Minibinder design against a chitin-binding type-3 domain-containing protein

The target was a chitin-binding type-3 domain-containing protein from Lachnospiraceae.

Target sequence, possibly one domain of the protein: MSDSDIAVAAYTINLANVTAEPVFHPTGGTYSSEQSVVLSCATSGAVIRYTTDGSTPNSSSPIYSDPIKVASTTTIKAYATASGMNDSAVVSATYTINKDDIYPAWTPNIAYKAGDIVSYNGKNYKCIQAHTSLAGWEPSNVPALWQLQ

Starting binder sequence: QNHFDFDKDMKRIREKVAAKSDDPEFQKKVEAAYNEIMELELSPGIPPPEYLYEKGMSYEEIMDLYDKALESMAKQ

The predicted pose of the binder on its target:
């Protein structure tokens, strides 16, 4: 058996054998709001199966067909299959949803109402009593006006 | 115990904060900031003193709250 025969067989096998791994859009990470996660696969005709509870997906897992709404901290695992090909590896993305980043920064000279939430120095504060903010009345300094969340 | 009197105590705070520097521009800014705060009391833009007491603030803490506001506004 010649070395050229072995090389040809190896190359042919490598070209055709494994379904592309699913790709997450957006990638995993920390976000300030809910995400709409799109899965794609570069292999034509591939079927993507996934879980949202962090478990390993299998042939009974749901088929991806519509964007996945991620409103709270979620780990998605997915793999792809295609006719006549080996299954892809299972891939994973974790989405940490930290809604604390969606609130406006505290600013002086703003008329705040009870219940308004602001961000200040990496923390969120809820206005307890309606007032107009002043320089020097930063939320961390005035617990009578601002409740740390 | 002393009770915070907005008109009387804000005049005391104006004098105290103004005394922190003899710079004429600082003096002018203290007076402008004082007038701005006094206008908020006439509109419903400041917290009522009785609310602040109910939340457990002392007279000294309320004085300090307005001292910090006046000084910070004057330094803008």
């Amino acid at each position: 058996m010649s070395d050229s025969d072995i090389a040809v067989a190896a190359y042919t096998i490598n070209l055709a054998n494994v379904t592309a791994e699913p790709v997450f859009h957006p990638t995993g990470g920390t976000y300030s709001s809910e995400q709409s996660v799109v899965l794609s696969c570069a292999t034509s005709g591939a079927v993507i199966r996934y879980t949202t509870d962090g478990s390993t997906p299998n042939s009974s897992s749901p088929i991806y067909s519509d964007p996945i709404k991620v409103a709270s901290t979620t780990t998605i695992k997915a793999y792809a299959t295609a006719s006549g090909m080996n299954d892809s590896a299972v891939v994973s993305a974790t989405y940490t949803i930290n809604k604390d980043d969606i609130y406006p920064a505290w600013t002086p000279n703003i008329a705040y109402k009870a219940g308004d939430i602001v961000s200040y120095n990496g923390k969120n504060y809820k206005c307890i009593q309606a007032h107009t903010s002043l320089a020097g009345w930063e939320p961390s300094n005035v617990p009578a006006l601002w409740q740390l969340q | 115990q002393n009770h915070f009197d907005f008109d009387k105590d804000m005049k005391r705070i104006r004098e105290k904060v103004a005394a922190k520097s003899d710079d004429p521009e600082f003096q002018k800014k203290v007076e402008a900031a004082y007038n701005e705060i006094m206008e908020l009391e006439l509109s419903p833009g400041i917290p009522p003193p009785e609310y602040l007491y109910e939340k457990g603030m002392s007279y000294e803490e309320i004085m300090d709250l307005y001292d910090k506001a006046l000084e910070s506004m004057a330094k803008q």

Every structure and every effect on binding described here was predicted by a model, and none was measured.

With the starting binder as the template, candidate 1 had histidine in place of Tyr66 and isoleucine in place of Gln76. Tyr66, in helix 4, had rested against target Trp137, and the terminal Gln76 against target Ala135. The candidate scored far below the template. The model could not place it reliably, so any cost of the smaller, more polar ring beside Trp137 remained a guess.

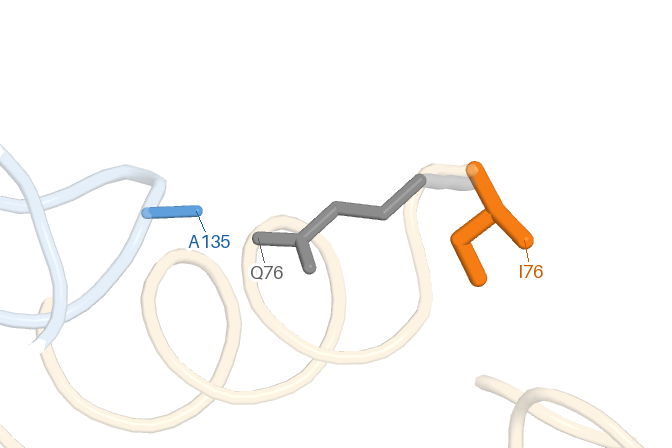
Isoleucine (new side chain, orange) in place of Gln76 (old side chain, gray), overlaid on the template's pose near target Ala135 (blue). The close-ups each come from a single predicted structure, whose polar contacts are dashed; a bond that most other predictions lack is treated as absent in the text.

Candidate 2 put leucine in place of Ala69, which lay against target Leu134 and Trp137 from helix 4, and glutamate in place of Gln76, the neighbor of target Ala135. A large predicted loss followed. No dependable pose emerged. Leucine may have crowded a space suited to a methyl group, though the added charge could also have been responsible.

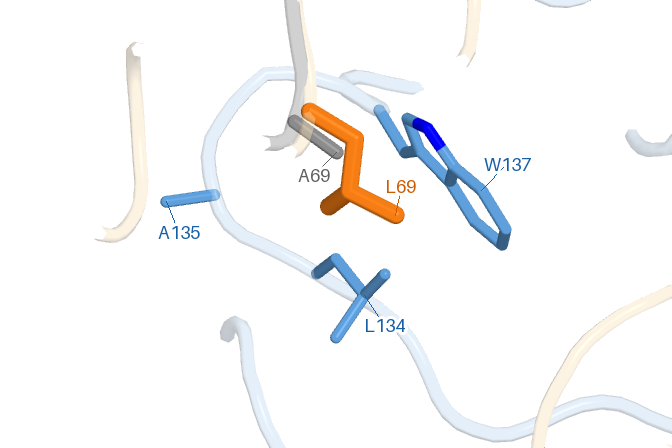
Leucine in place of Ala69, overlaid on the template's pose with target Leu134, Ala135 and Trp137.

In candidate 3, glutamate stood in place of Gly45 and isoleucine in place of Leu65. The loop glycine had shared a backbone hydrogen bond with target Thr132. Leu65, in helix 4, had touched target Trp137 and Val142, with a hydrogen bond from its own backbone to Trp137. By the model, this binder was much less likely to bind. Its placement was uncertain, and either a less flexible loop or side-chain branching close to the helix backbone might have disturbed the fit.

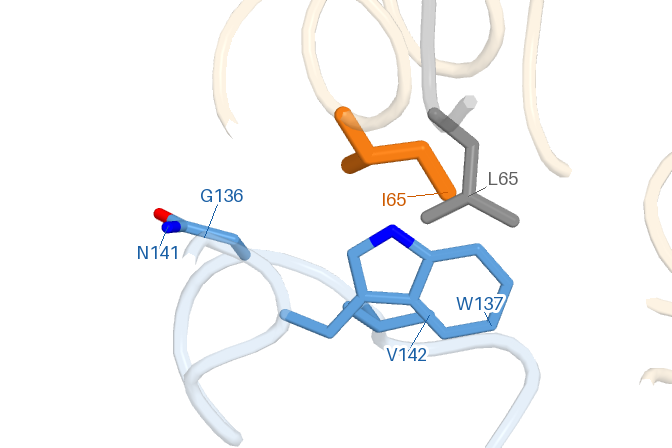
Isoleucine in place of Leu65, with target Gly136, Trp137, Asn141 and Val142.

Candidate 4 carried glutamate in place of Tyr51 and leucine in place of Met57. Tyr51, in helix 3, had leaned on target Gln129 and hydrogen-bonded to the backbone of target Ala144, a residue that Met57 also touched from a loop. It scored far below the template. Leu57 kept its contact and Glu51 bonded to Gln129, but the bond to Ala144 disappeared and nearby contacts rearranged. A polar link probably could not replace the tyrosine's ring and reach.

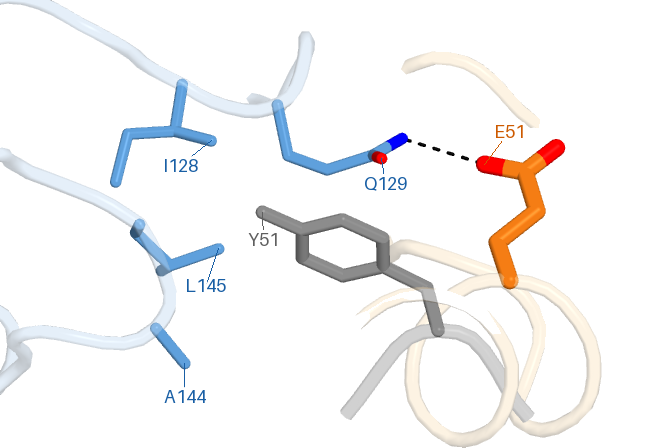
Glutamate in place of Tyr51, with target Ile128, Gln129, Ala144 and Leu145.

The swaps in candidate 5 were leucine in place of Pro48, a loop residue that grazed target Gln129, and phenylalanine in place of Met73, which met target Leu134 from helix 4. The predicted loss was large. Without a trustworthy pose, a loosened loop could not be told apart from an ill-fitting ring.

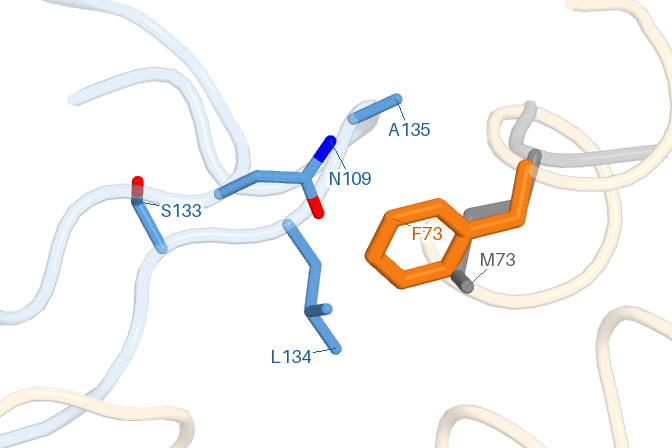
Phenylalanine in place of Met73, overlaid on the template's pose with target Asn109, Ser133, Leu134 and Ala135.

Candidate 6 combined glutamate in place of Gly45, the backbone partner of target Thr132, with proline in place of Tyr51, which engaged target Gln129 and Ala144. It scored below the template. The binder shifted, neither new residue held a stable contact, and binder Pro47 and Lys55 left target Leu145 and Ala144, respectively. Binder Ile37 reached target Leu134, apparently too little to offset the missing hydrogen bonds. Proline may also have distorted helix 3.

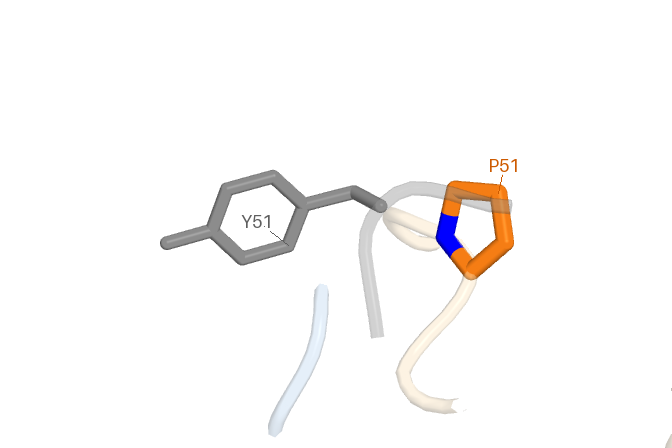
Proline in place of Tyr51, with the template overlaid on the new pose and no target residue near enough to draw.

Candidate 7 had glutamate in place of Leu40 and phenylalanine in place of Leu52. Leu40, in helix 2, had touched target Thr132 and Leu134, while Leu52, in helix 3, only brushed target Ala144. The pair gave a predicted gain, and both swaps entered the template. Phe52 settled against target Trp137, Ala144 and Leu145, whereas Glu40 had no lasting contact. Binder Pro44 also gained contacts with target Ala111 and His131 and a backbone bond to Thr132. A larger ring filling a hydrophobic patch seemed the likeliest reason, although neither swap was tried alone.

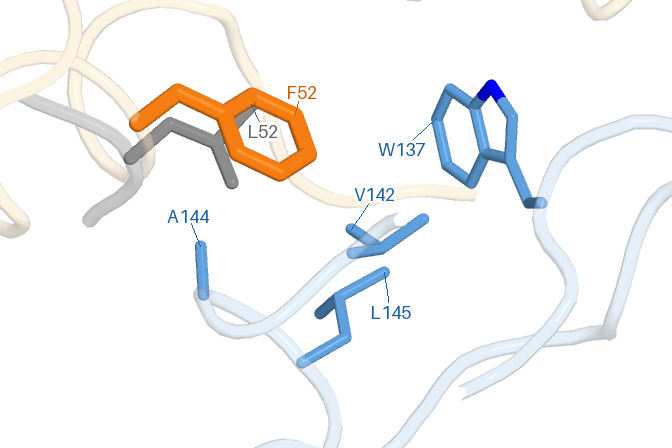
Phenylalanine in place of Leu52, with target Trp137, Val142, Ala144 and Leu145.

Candidate 8 introduced asparagine in place of Tyr51 and aspartate in place of Lys68. Tyr51 now lay across target Gln129, Ala144 and Leu145, still bonded to the Ala144 backbone, and Lys68 in helix 4 touched target Gly136. The model judged it much less likely to bind than the new template. It found no convincing placement, perhaps because the shorter side chains could not reach those surfaces.

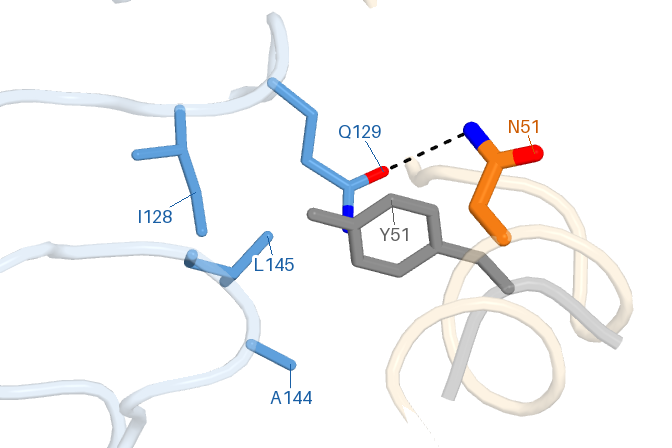
Asparagine in place of Tyr51, with target Ile128, Gln129, Ala144 and Leu145.

Both swaps in candidate 9 fell in helix 2: aspartate in place of Glu36, which skimmed target Asn109, and alanine in place of Ser43, which skimmed target Ala111 and Thr132. It scored about level with the template, and neither swap was kept. Asp36 made no persistent contact and Ala43 just reached Ala111, suggesting that these marginal contacts contributed little.

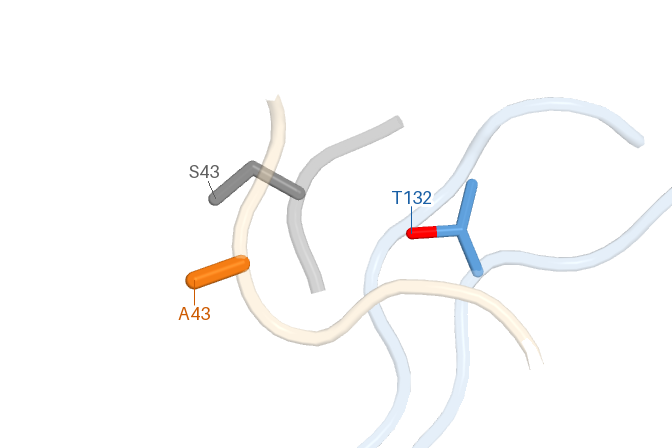
Alanine in place of Ser43, with target Thr132.

Candidate 10 put methionine in place of Leu42 and tyrosine in place of Pro44. Leu42, in helix 2, had touched target Thr132, while the loop proline had met target Ala111 and His131 and bonded to Thr132 through its backbone. The candidate scored above the template and replaced it. Neither new residue held on to the target, though binder Glu40 now touched Thr132. The contacts did not explain the gain.

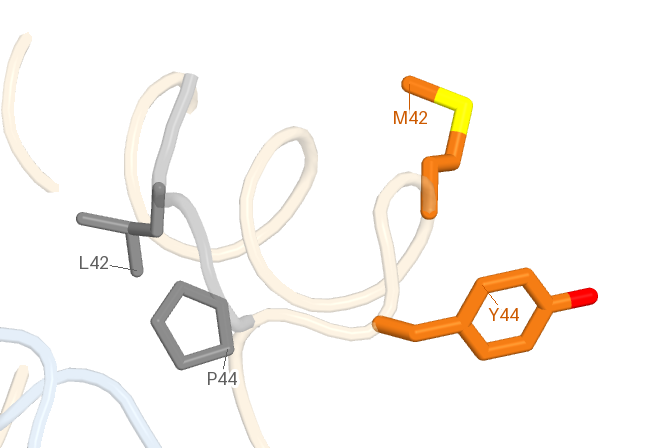
Tyrosine in place of Pro44 and methionine in place of Leu42, with the previous template overlaid on the new pose and no target residue near enough to draw.

In candidate 11, tyrosine went in place of Pro47, a loop residue resting on target His131 and Leu145, and alanine in place of Tyr51, which spanned target Gln129, Ala144 and Leu145. The result was a large predicted loss. Tyr47 found no stable partner and Ala51 scarcely reached Gln129. Binder Ile37 gained target Leu134, but binder Gly45 lost its bond to target Thr132 and binder Ile46 left target Trp137, so the disruption seemed to spread along the loop.

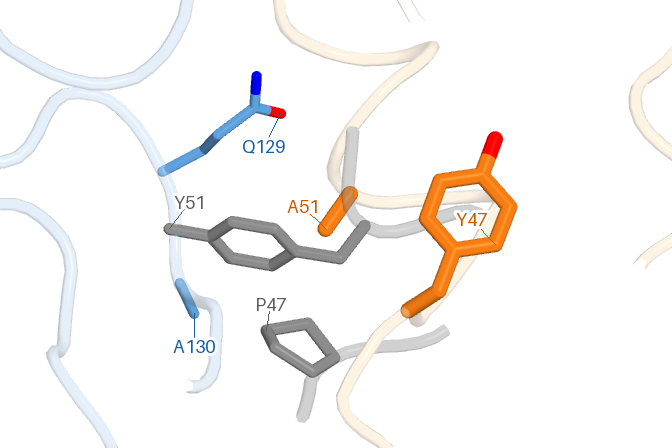
Alanine in place of Tyr51 and tyrosine in place of Pro47, with the template overlaid on the new pose near target Gln129 and Ala130.

Candidate 12 had phenylalanine in place of Lys55, which touched target Ala144 from helix 3, and valine in place of Leu65, the partner of target Trp137 and Val142. It was less likely to bind, by the model. Phe55 added a contact with target Pro143, while Val65 kept its contact and backbone bond with Trp137 but lost Val142. Valine's shorter reach was a plausible cause, although contacts elsewhere also rearranged.

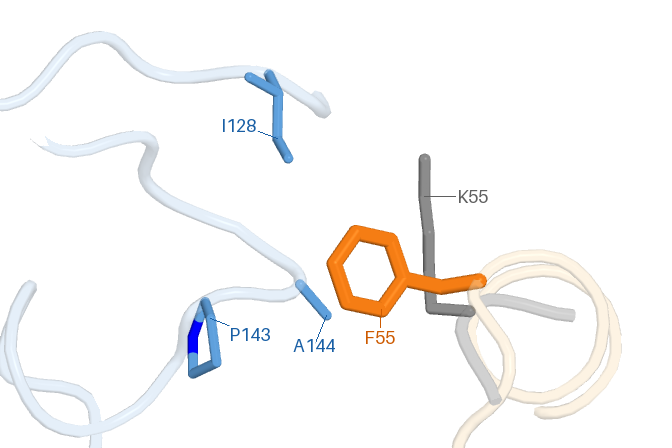
Phenylalanine in place of Lys55, with target Ile128, Pro143 and Ala144.

Candidate 13 paired lysine in place of Met57, by now only in glancing contact with target Ala144, with phenylalanine in place of Leu65, beside target Trp137 and Val142. It scored far below the template. The model did not settle on a complex, possibly because the ring was too bulky for the leucine's space.

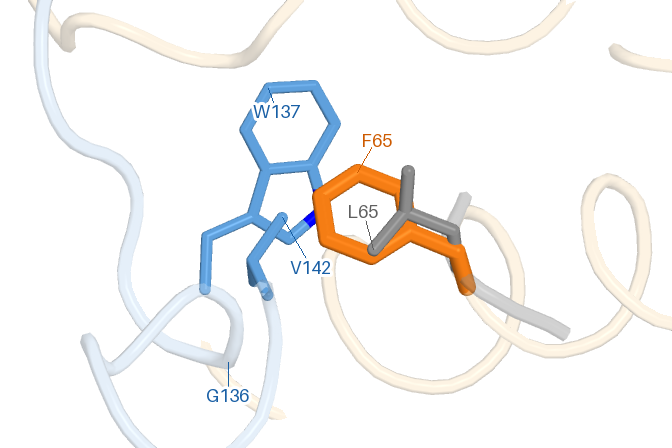
Phenylalanine in place of Leu65, overlaid on the template's pose with target Gly136, Trp137 and Val142.

Candidate 14 also used phenylalanine in place of Leu65, at target Trp137 and Val142, this time with serine in place of Glu40, which touched target Thr132. The model predicted a large loss. The pose was again unreliable, and the shared phenylalanine became the main suspect, though it had not been isolated.

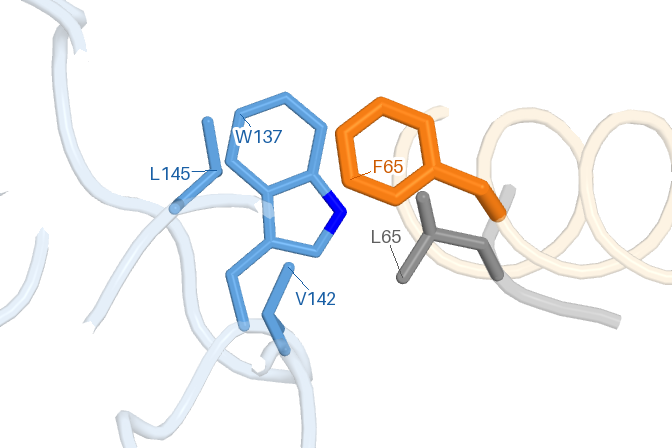
Phenylalanine in place of Leu65, with target Trp137, Val142 and Leu145.

Candidate 15 carried asparagine in place of Glu40 and tyrosine in place of Gly45. Glu40 had rested on target Thr132, and Gly45 had bonded to its backbone. This binder scored far below the template. Asn40 lost its contact, yet Tyr45 kept the bond and added target His131. These contacts did not account for so large a drop, though a loop shape that favored glycine might have contributed.

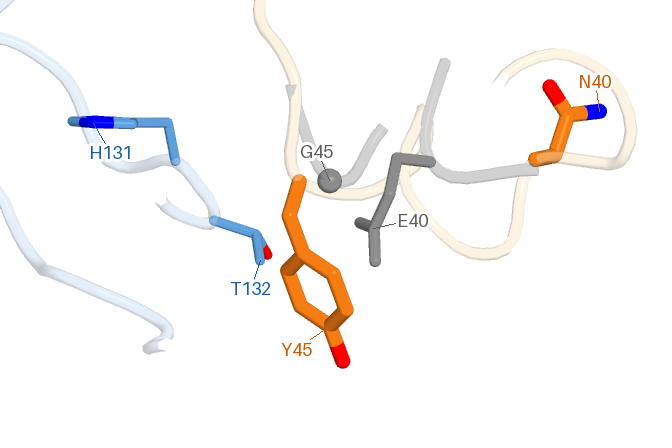
Tyrosine in place of Gly45 and asparagine in place of Glu40, with target His131 and Thr132.

The swaps in candidate 16 were tyrosine in place of Phe52, which sat against target Trp137, Ala144 and Leu145, and methionine in place of Leu65, against target Trp137 and Val142. By the model, binding became much less likely. No clear pose was available to inspect. A hydroxyl buried without a hydrogen-bond partner would have been costly, and flexible methionine may have fitted less snugly than leucine.

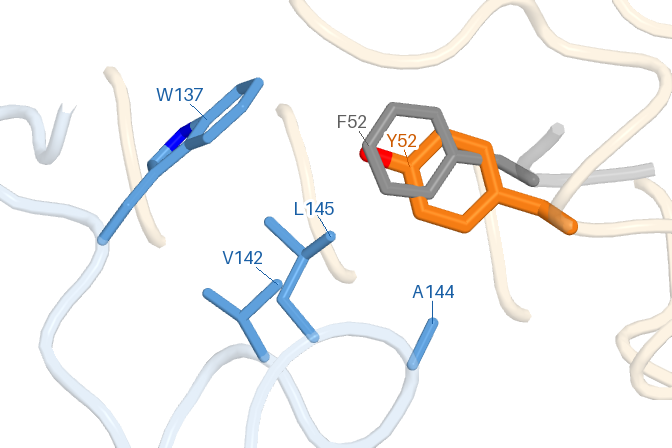
Tyrosine in place of Phe52, with target Trp137, Val142, Ala144 and Leu145.

Candidate 17 put leucine in place of Pro47, next to target His131 and Leu145, and glutamine in place of Leu65, next to target Trp137 and Val142. A large predicted loss resulted. The binder's position was left in doubt, perhaps because a polar amide suited the hydrophobic patch poorly or because the loop lost proline's rigidity.

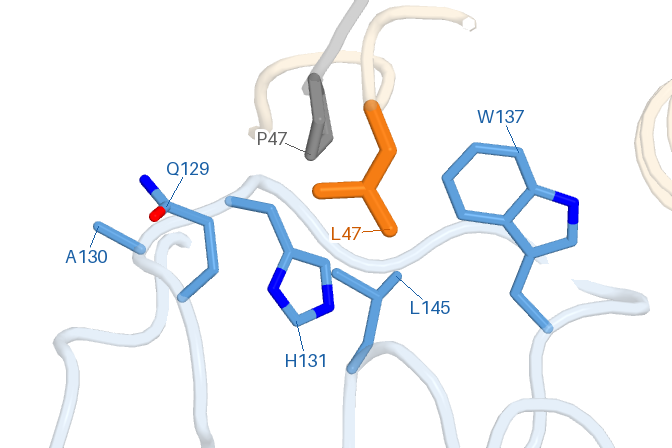
Leucine in place of Pro47, overlaid on the template's pose with target Gln129, Ala130, His131, Trp137 and Leu145.

Candidate 18 had lysine in place of Pro47 and methionine in place of Tyr66. The proline had touched target His131 and Leu145, and the tyrosine target Trp137. It scored far below the template. The model offered no firm placement, and flexible chains may have been poor substitutes for the two rigid rings.

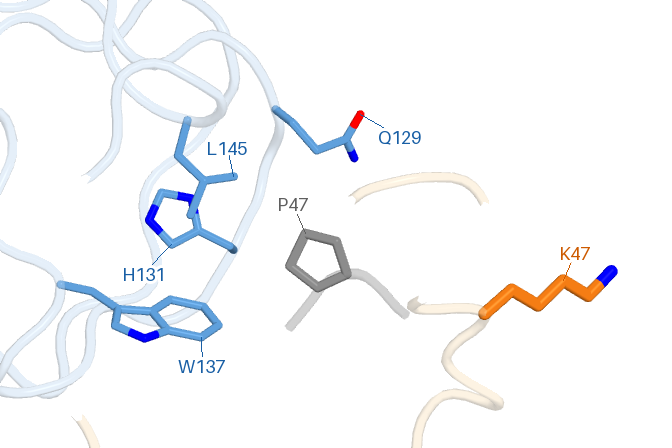
Lysine in place of Pro47, overlaid on the template's pose with target Gln129, His131, Trp137 and Leu145.

Candidate 19 introduced glutamine in place of Glu36, which grazed target Asn109, and threonine in place of Ile46, a loop residue lying on target Leu134 and Trp137. Predicted binding was essentially unchanged, and the template stayed. Gln36 hydrogen-bonded to Asn109, and Thr46 kept the isoleucine's contacts. Either both swaps were neutral, or the new bond offset a smaller hydrophobic surface.

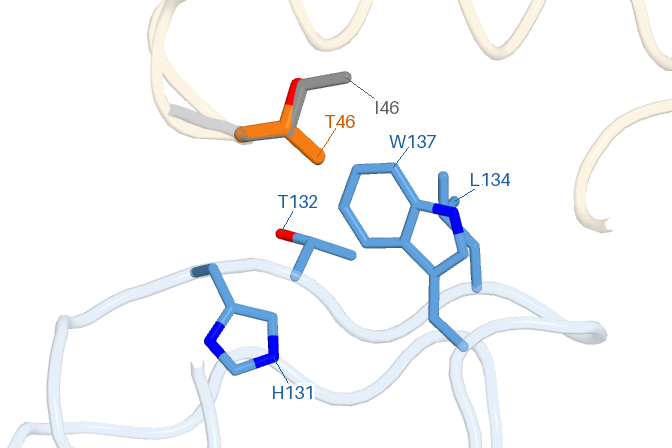
Threonine in place of Ile46, with target His131, Thr132, Leu134 and Trp137.

The best design overall was candidate 10, which carried glutamate in place of Leu40, methionine in place of Leu42, tyrosine in place of Pro44 and phenylalanine in place of Leu52. It scored far above the starting binder, and the model was confident in its interface.

Final binder sequence: QNHFDFDKDMKRIREKVAAKSDDPEFQKKVEAAYNEIMEEEMSYGIPPPEYFYEKGMSYEEIMDLYDKALESMAKQ

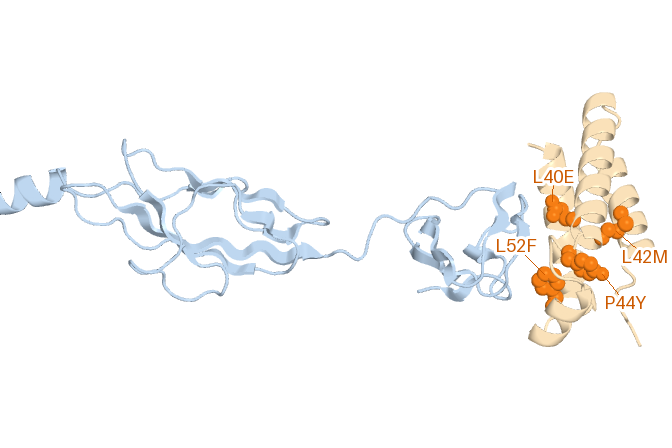
The whole final complex, with the target in pale blue, the binder in pale orange and the side chains that differ from the start as orange spheres.

The predictions favored a binder that surrounded target Trp137 and covered nearby Leu134, Val142, Ala144 and Leu145 with closely fitted, largely nonpolar side chains. On the binder, that meant phenylalanine at 52, leucine at 65, tyrosine at 66, a small alanine at 69 and methionine at 73, with tyrosine at 51 supplying both a ring and a hydrogen bond to the target's Ala144 backbone. In the binder's loop, they favored glycine at 45, bonded to the backbone of target Thr132, and proline at 47, against target His131 and Leu145. Binder positions 36, 40 and 42 to 44 left room for change, and 46 accepted threonine alongside glutamine at 36.

Because swaps always came in pairs, each preference was an inference, best supported where losses recurred. The predictions argued most consistently against replacing binder Gly45, Pro47, Tyr51 or Leu65, the last even with similar hydrophobic residues, and more tentatively against adding a hydroxyl at 52 or bulk at 69.